# Antibody Fv variants against hydrogenase maturation factor HypA

Target, hydrogenase maturation factor HypA: MHELSVTESLLEIALRHAQQAGATRVTALHLVIGQLSSIVDDSVQFYWDFVSKDTIAEGARLHFRRIPTELACQACGERYAPDGENLACPKCKGTRVRVAAGDEFRLDSIDVEPDAPPEEQDAEERPRR

Starting Fv, with heavy (HC) and light (LC) chains each numbered sequentially: VH: EVQLVESGGGLVQPGGSLRLSCAASGFTFSIFLMNWVRQAPGKGLEWVSWIFASGSEIYYADSVKGRFTISRDNAKNSLSLQMNSLRDEDTAVYYCARDNLRLKYGGMDVWGQGTTVTVSS VL: DIQMTQSPSSVSASVGDRVTITCRASQGIYNVLAWYQQKPGKAPKFLIYAASTLHSGVPSRFSGSGSGTDFTLTISSLQPEDFATYYCLQLRSPPYTFGGGTKVEIK

Co-folded model of the target and the binder:
Amino acid sequence: MHELSVTESLLEIALRHAQQAGATRVTALHLVIGQLSSIVDDSVQFYWDFVSKDTIAEGARLHFRRIPTELACQACGERYAPDGENLACPKCKGTRVRVAAGDEFRLDSIDVEPDAPPEEQDAEERPRR
Amino acid sequence: EVQLVESGGGLVQPGGSLRLSCAASGFTFSIFLMNWVRQAPGKGLEWVSWIFASGSEIYYADSVKGRFTISRDNAKNSLSLQMNSLRDEDTAVYYCARDNLRLKYGGMDVWGQGTTVTVSS
Amino acid sequence: DIQMTQSPSSVSASVGDRVTITCRASQGIYNVLAWYQQKPGKAPKFLIYAASTLHSGVPSRFSGSGSGTDFTLTISSLQPEDFATYYCLQLRSPPYTFGGGTKVEIK
């Protein structure tokens, strides 16, 4: 359910950008997802195949880049990766920490095929994108 | 069976306010971008505003920016247009329209019947 | 903003005539253009999207062509139900803008 609504929002954004570029097909989406996100890559791909059907983005490949979790100690400012057993700051041993990275979810870019060639007058400019 | 029905039009004085509503039925409202389009008496069509299916992005024509607020309630299948600081030039029939982005480059494929707003002293 | 200039503003024609309506964009819009038909007292009806693709249920006597800045709508053999006003719409970028309309009248 969460992944379905997220996937629908991704489609809307991708189609609007393709429209502004006059693209004839969306071939890939490049996503940035933090490791703390509840979003599961396979679920997004599954819902994408369903929601994108019969659009110019049908069959687009999803590329996921996971951002590792990074914490910041609120006492001393140290940035560190959590030890799964121990979230305390490795420098000052403080337990007041915040997430500095790893909770992202965004569409970074899309790959498109160019505008329909104007009656084959120009050779397709591949792949300037 | 796919239907959009506008309501809330009427006579209002300059500087007044009105809230238009659009009730959707026969389709999954929550996945479609929605538009308001208006037509002054004897004139052509003028695009007013759109709102993403999720409500996350909104755009207004310059002629209404700052005075009109588009909103949607996906649980109630309703679109709204709050119109404040109305002017004589806002007199028009107001249509709500479904934008189907799944068609290549989109297009307003379903329209309501319109509701008439008259701004006059 | 992208301006759409539509011509002619009106045309008088007989049933069976070929009618051509043009639309020019002030800047390139690729083929991101739609056509609409409107009869008096009614909402617009969707005819063509992506400049040339007929919407479901639209008769094959309607056709659209063009890309970039110059677009045409053609009715190959005018029927009584085709007397209406026609509008083009650019959808490349907001604010979305309609052409001024072309009224097709019975001669």

All structures and effects on binding described here were predicted by computation, not measured.

## CDR-H3 and the light-chain loops

The first design carried HC R102N. The arginine had hydrogen-bonded to the backbone of target V51 and rested against target T55. Predicted affinity fell sharply. The variant could not be placed reliably on the target, but asparagine was probably too short to reach the V51 backbone, and it also lacked the positive charge.

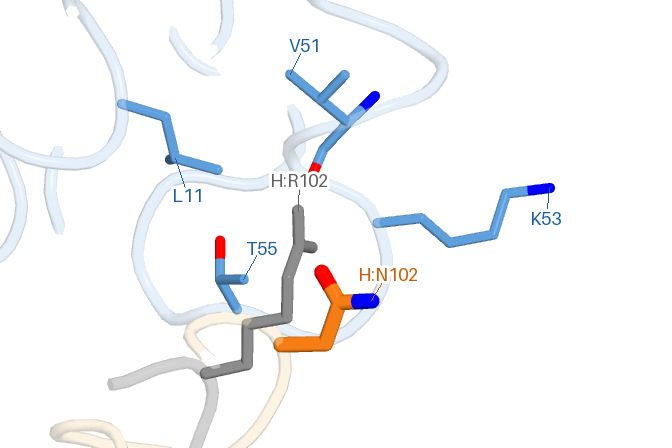
HC R102N near target L11, V51, K53 and T55, with the old side chain in gray, the new one in orange and target residues in blue. The close-ups each come from a single predicted structure, whose polar contacts are dashed; the text counts only contacts that most of the models share.

The next design combined HC R102M, HC K104M and LC Y96E. Alongside the contacts of HC R102, HC K104 had lain against target T24 and I56, and LC Y96 had hydrogen-bonded to target R16. The result was a poorer predicted binder with no dependable pose. Methionine cannot donate the arginine's hydrogen bond, although any of the mutations could have contributed.

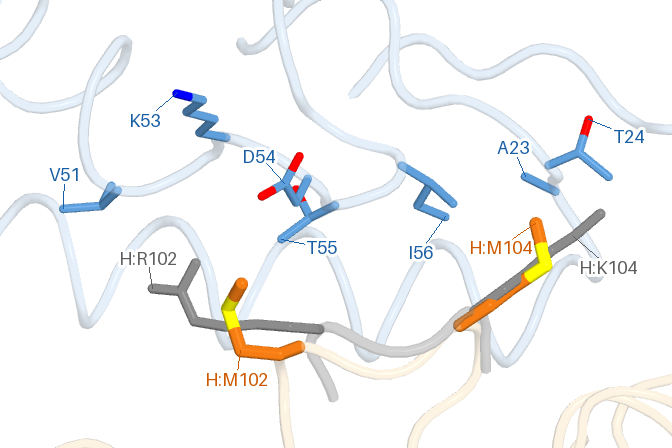
HC R102M and K104M with target T24, V51, T55, I56 and their neighbours.

LC L91N changed a residue whose backbone hydrogen-bonded to target Q19. The mutation was predicted to be beneficial, and this variant replaced the start as the working design. Asparagine kept the same backbone bond, so the contacts did not explain the gain. A small polar side chain may simply have suited the surroundings of the target glutamine better than leucine did.

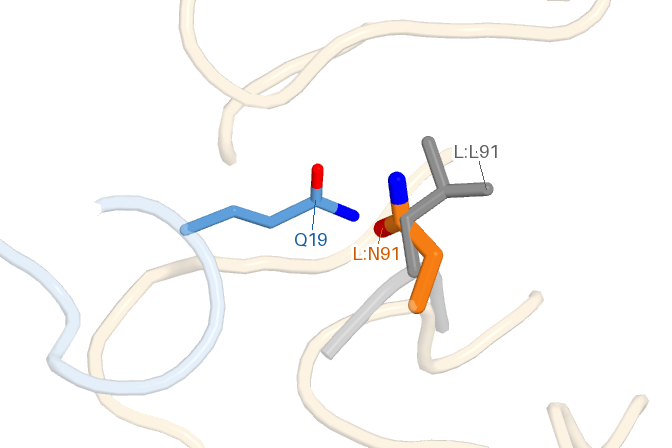
LC L91N beside target Q19.

LC Y30R, V32P and R92S were then made together. LC Y30 had covered target A21 and G22, LC V32 had grazed target Q19 and G22, and LC R92 had leaned on target Q20 while hydrogen-bonding to its backbone. The modelled interaction became much weaker, and no trustworthy pose emerged. Lost aromatic packing, the short reach of serine and distortion of the loop by proline were all plausible causes.

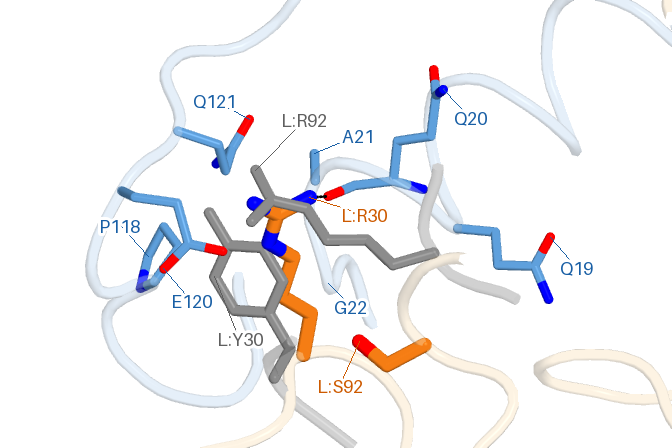
LC Y30R and R92S with target Q19, Q20, A21, G22 and nearby residues.

Another design joined HC L101Y, HC K104Q and LC R92Y. In the working design, HC L101 contacted target E12, HC K104 formed a salt bridge with target D115, and LC R92 still engaged target Q20. The combination was predicted to be strongly deleterious. Its geometry was uncertain, and the possible cost of removing positive charges could not be separated from that of adding bulky rings.

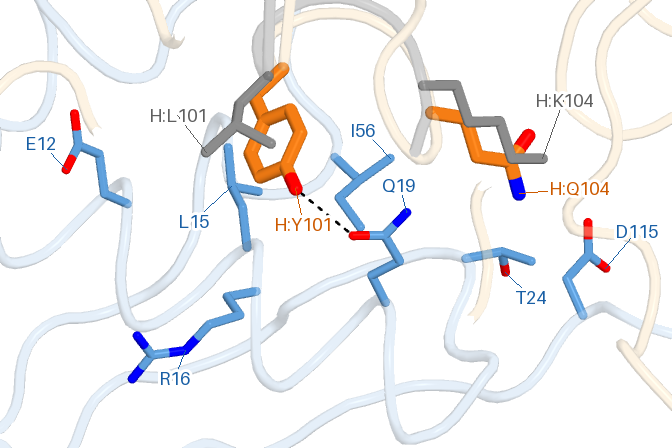
HC L101Y and K104Q among target residues including E12, L15, T24, I56 and D115.

HC R102F put an aromatic ring in place of the arginine that reached target V51 and T55. This made a far poorer predicted binder, without a reliable placement. Taken with the asparagine result, it suggested that bulk alone was not enough and that the site favored a long side chain ending in a hydrogen-bond donor or positive charge.

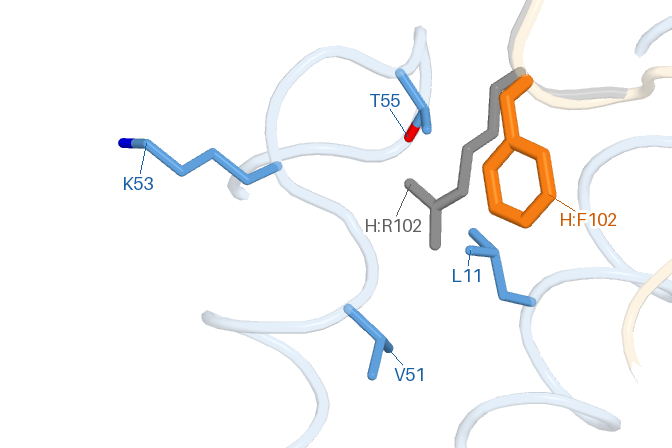
HC R102F laid onto the earlier design's pose, with target L11, V51, K53 and T55.

LC I29K altered a residue that had no persistent contact with the target. Predicted affinity fell, leaving LC L91N as the only mutation carried forward. The lysine nevertheless formed a salt bridge with target E120, and new hydrogen bonds linked HC Y105 to target D115 and the LC R92 backbone to target R16. Meanwhile, HC L101 moved from target E12 to L15, and LC Y96 lost a hydrogen bond to target Q19. Isoleucine at this position often anchors CDR-L1 in the antibody core, so losing it may have cost more than the new bonds returned.

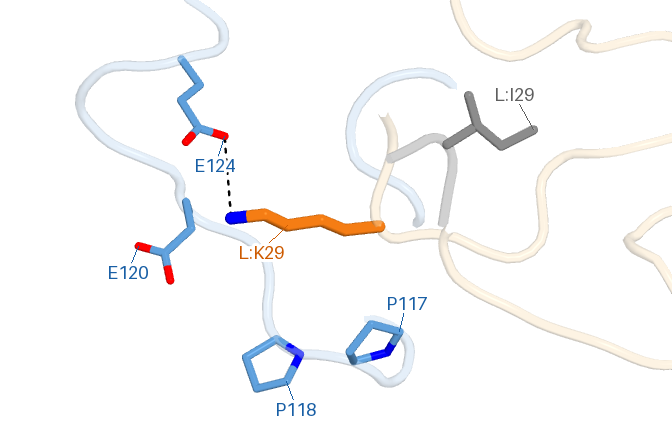
LC I29K with target P117, P118, E120 and E124, the old binder laid onto the new pose.

## CDR-H2 and its neighbours at target E12 and R16

HC F52L replaced a ring that sat against target E12, I13 and R16. The modelled interaction grew stronger, and the mutation joined LC L91N in the working design. The pose shifted, and leucine retained only the packing against target E12. That reduced contact did not account for the gain, though the smaller side chain may have let the Fv settle differently on the helix.

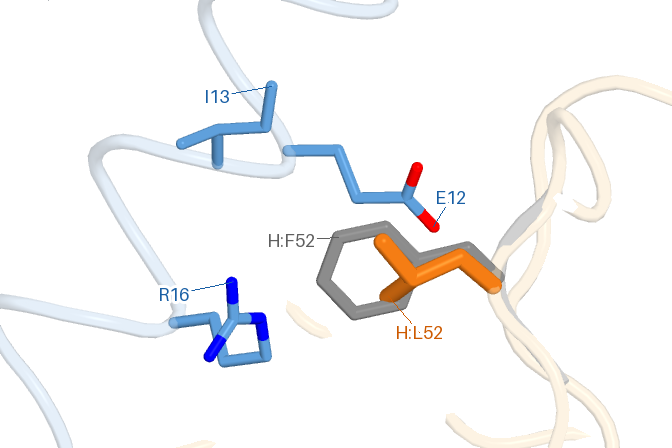
HC F52L against target E12, I13 and R16.

HC E57K reversed the charge of a residue that formed a salt bridge with target R16. It was predicted to be very harmful. No dependable complex was obtained, but a lysine here would be expected to repel the arginine that glutamate had attracted.

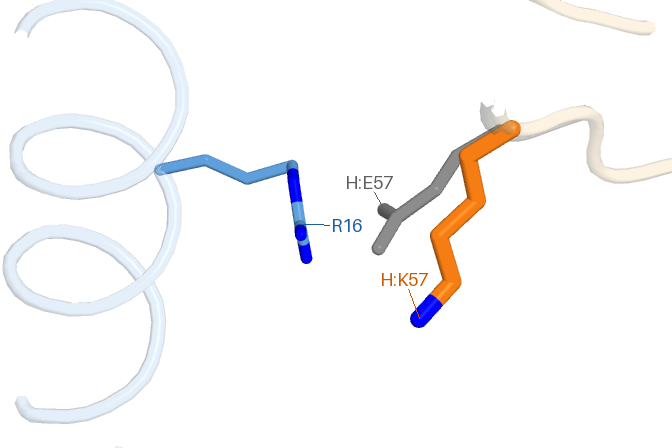
HC E57K laid onto the earlier design's pose, beside target R16.

The following design carried HC L33R, W50Q and E57D. HC L33 had only brushed target E12, whereas HC W50 had packed against target R16 and HC E57 had paired with its charge. Predicted affinity dropped steeply. In a shifted pose, HC R33 hydrogen-bonded to target Q19 and HC Y105 to target D115, but neither HC Q50 nor HC D57 held a steady contact. The new bonds apparently did not make up for releasing target R16, although no single mutation could be blamed.

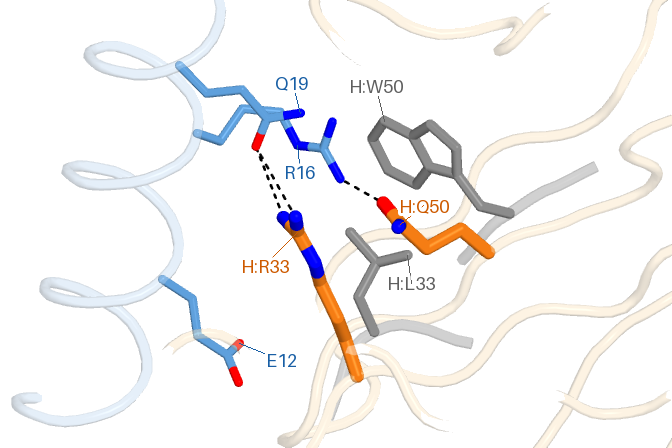
HC L33R and W50Q with target E12, R16 and Q19.

## CDR-H3 and CDR-H1

HC R102K exchanged one long, basic side chain for another at the contact with target V51 and T55. The mutation was predicted to be neutral, and the working design kept arginine. Although the pose moved, lysine preserved both the hydrogen bond to the V51 backbone and the packing on T55. This supported the inference that the site needed reach and a positively charged donor, a pairing that asparagine, methionine and phenylalanine all lacked.

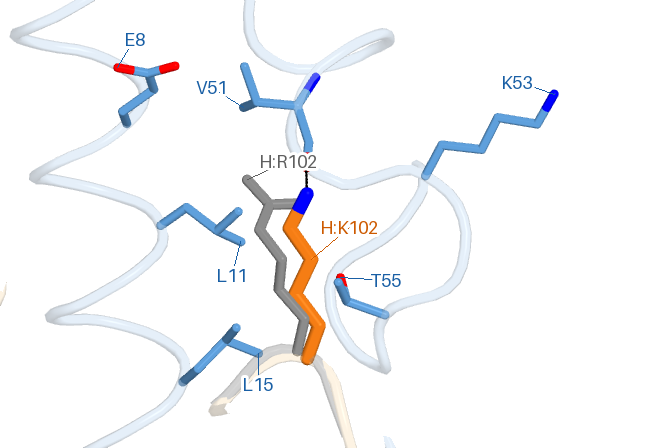
HC R102K with target E8, L11, L15, V51, K53 and T55.

HC L101Q introduced a polar group where leucine had rested on target E12 and L15. Predicted affinity stayed about level, and the mutation was not retained. The Fv repositioned, leaving glutamine in only glancing contact with target E12, L15, R16 and Q19, while HC R102 gained a hydrogen bond to the backbone of target K53. That bond may have offset the looser packing.

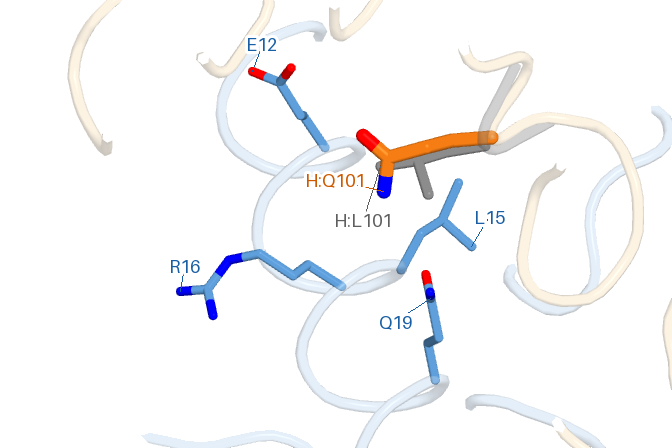
HC L101Q facing target E12, L15, R16 and Q19.

HC F32R changed a residue that scarcely reached target E12. It was predicted to be harmless but offered no advantage, so phenylalanine stayed. The pose shifted, yet arginine remained just as marginal and formed no salt bridge with target E12. The position was probably too peripheral for its charge to matter.

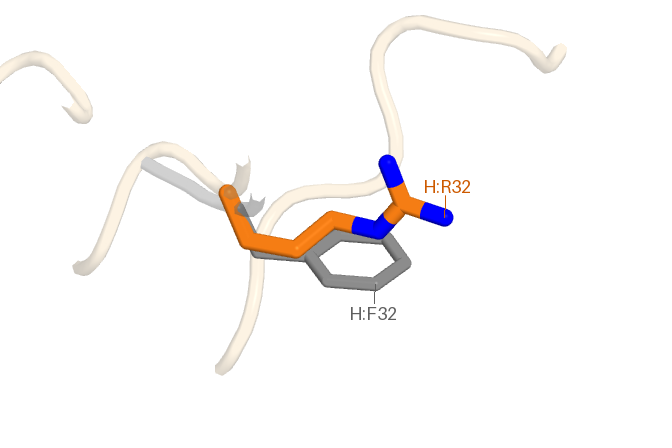
HC F32R, with no target residue close enough to be drawn.

HC G106T added a side chain at a position with no lasting target contact. The modelled interaction weakened. In the altered pose, threonine packed against target Q19 and hydrogen-bonded to it through both backbone and side chain. LC V32 also closed on that glutamine, while LC Y96 lost its bond to it. The added contacts did not explain the decline, but a branched residue may have strained a loop conformation that glycine adopted easily.

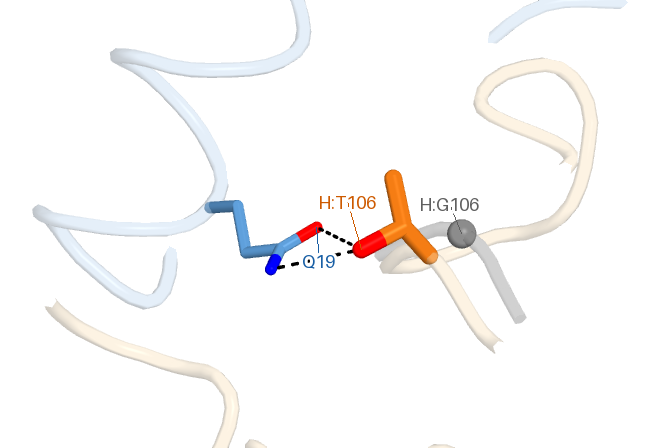
HC G106T beside target Q19.

HC Y105G removed a ring that lay across target Q19, G22 and A23. The tyrosine had also hydrogen-bonded to the backbones of target G22 and A23 and, through its own backbone, to target Q19. Predicted affinity was essentially unchanged, and the working design kept tyrosine. Glycine barely met target Q19, but the pose shifted and LC V32 packed against that residue. This rearrangement may have compensated, or the tyrosine may have contributed less than its contacts implied.

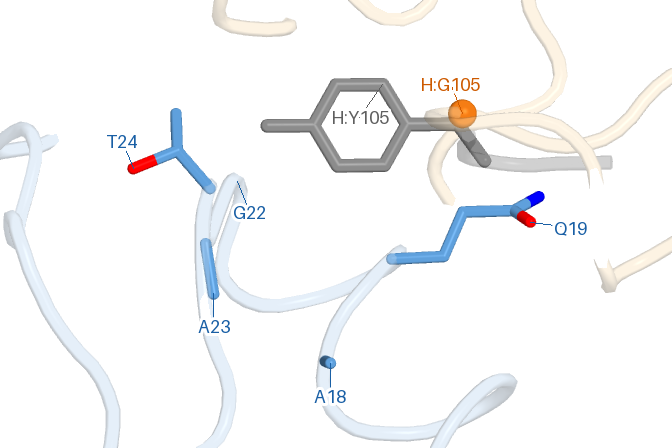
HC Y105G with target A18, Q19, G22, A23 and T24.

## Both chains around target R16

HC E57I placed a hydrophobic side chain at the salt bridge to target R16. The design was a much poorer predicted binder and could not be positioned with confidence. Because uncharged isoleucine was very costly, as lysine had been, loss of the salt bridge was a likelier common cause than repulsion alone.

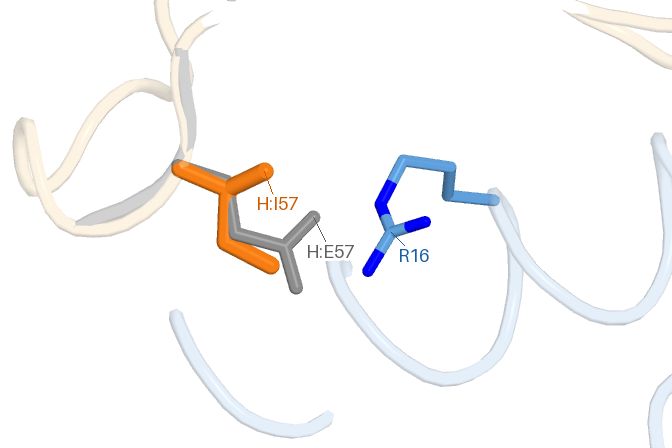
HC E57I laid onto the earlier design's pose, next to target R16.

HC L52F, which restored the starting phenylalanine, was combined with LC N31S and LC P94D. HC L52 had contacted target E12, LC N31 had made no steady contact, and LC P94 had lightly touched target Q20. Predicted affinity rose, and this became the working design. In the shifted pose, HC F52 packed against target E12 and R16, LC S31 grazed target D115, and LC D94 formed a salt bridge with target R16. HC E57 gave up its own bridge to that arginine, and both LC Y96 and the HC Y105 backbone lost their hydrogen bonds to target Q19. The new salt bridge was a plausible contributor, particularly as leucine had earlier been favored at HC 52, but none of these mutations was tested alone in the direction made here.

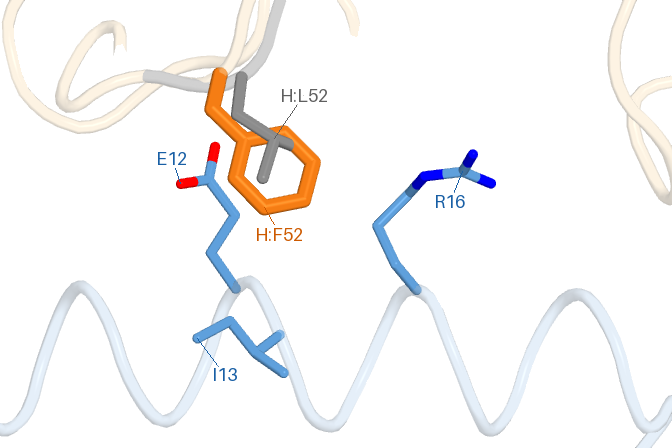
HC L52F against target E12, I13 and R16.

## The interface as a whole

This last design was the best overall and a far better predicted binder than the start, with an interface modelled at moderate confidence. Because HC 52 had returned to phenylalanine, it differed from the start only by LC N31S, L91N and P94D.

Final design: VH: EVQLVESGGGLVQPGGSLRLSCAASGFTFSIFLMNWVRQAPGKGLEWVSWIFASGSEIYYADSVKGRFTISRDNAKNSLSLQMNSLRDEDTAVYYCARDNLRLKYGGMDVWGQGTTVTVSS VL: DIQMTQSPSSVSASVGDRVTITCRASQGIYSVLAWYQQKPGKAPKFLIYAASTLHSGVPSRFSGSGSGTDFTLTISSLQPEDFATYYCLQNRSDPYTFGGGTKVEIK

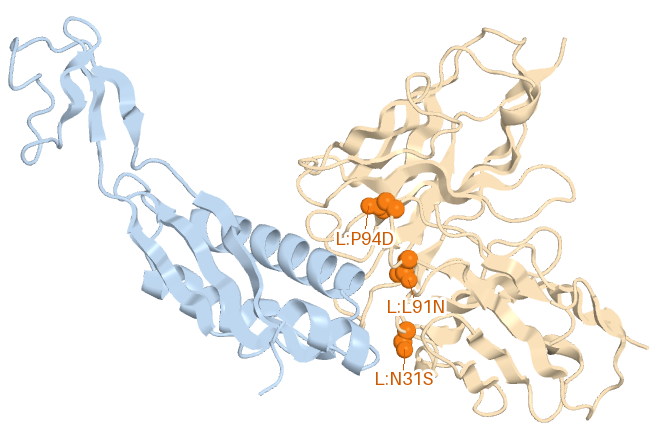
The whole final complex, with the target in pale blue, the binder in pale orange and side chains that differ from the start as orange spheres.

The predictions favored a binder that lay along the target helix from E12 to Q20 and gave target R16 an acidic partner with aromatic packing nearby. The acid was HC E57 in earlier designs and LC D94 in the final one, where HC W50 and F52 supplied the rings. Either leucine or phenylalanine served at HC 52, next to the backbone bond from HC A53 to target E12. The other clear preference was for a long, basic side chain at HC 102, arginine or lysine, reaching target T55 and the backbone of target V51.

Near target Q19, asparagine was favored over leucine at LC 91. LC Y30 covered target A21 and G22, LC R92 held target Q20, and HC K104 lay on target T24 and I56. These were changed only in combinations, all predicted to be deleterious, so their individual worth remained uncertain. HC F32, L101 and Y105 each tolerated the single mutation tried.

The predictions argued against short or uncharged residues at HC 102, against leaving target R16 without an acidic partner, and against replacing residues likely to shape the loops, such as LC I29 and HC G106, even when the replacement added contacts with the target.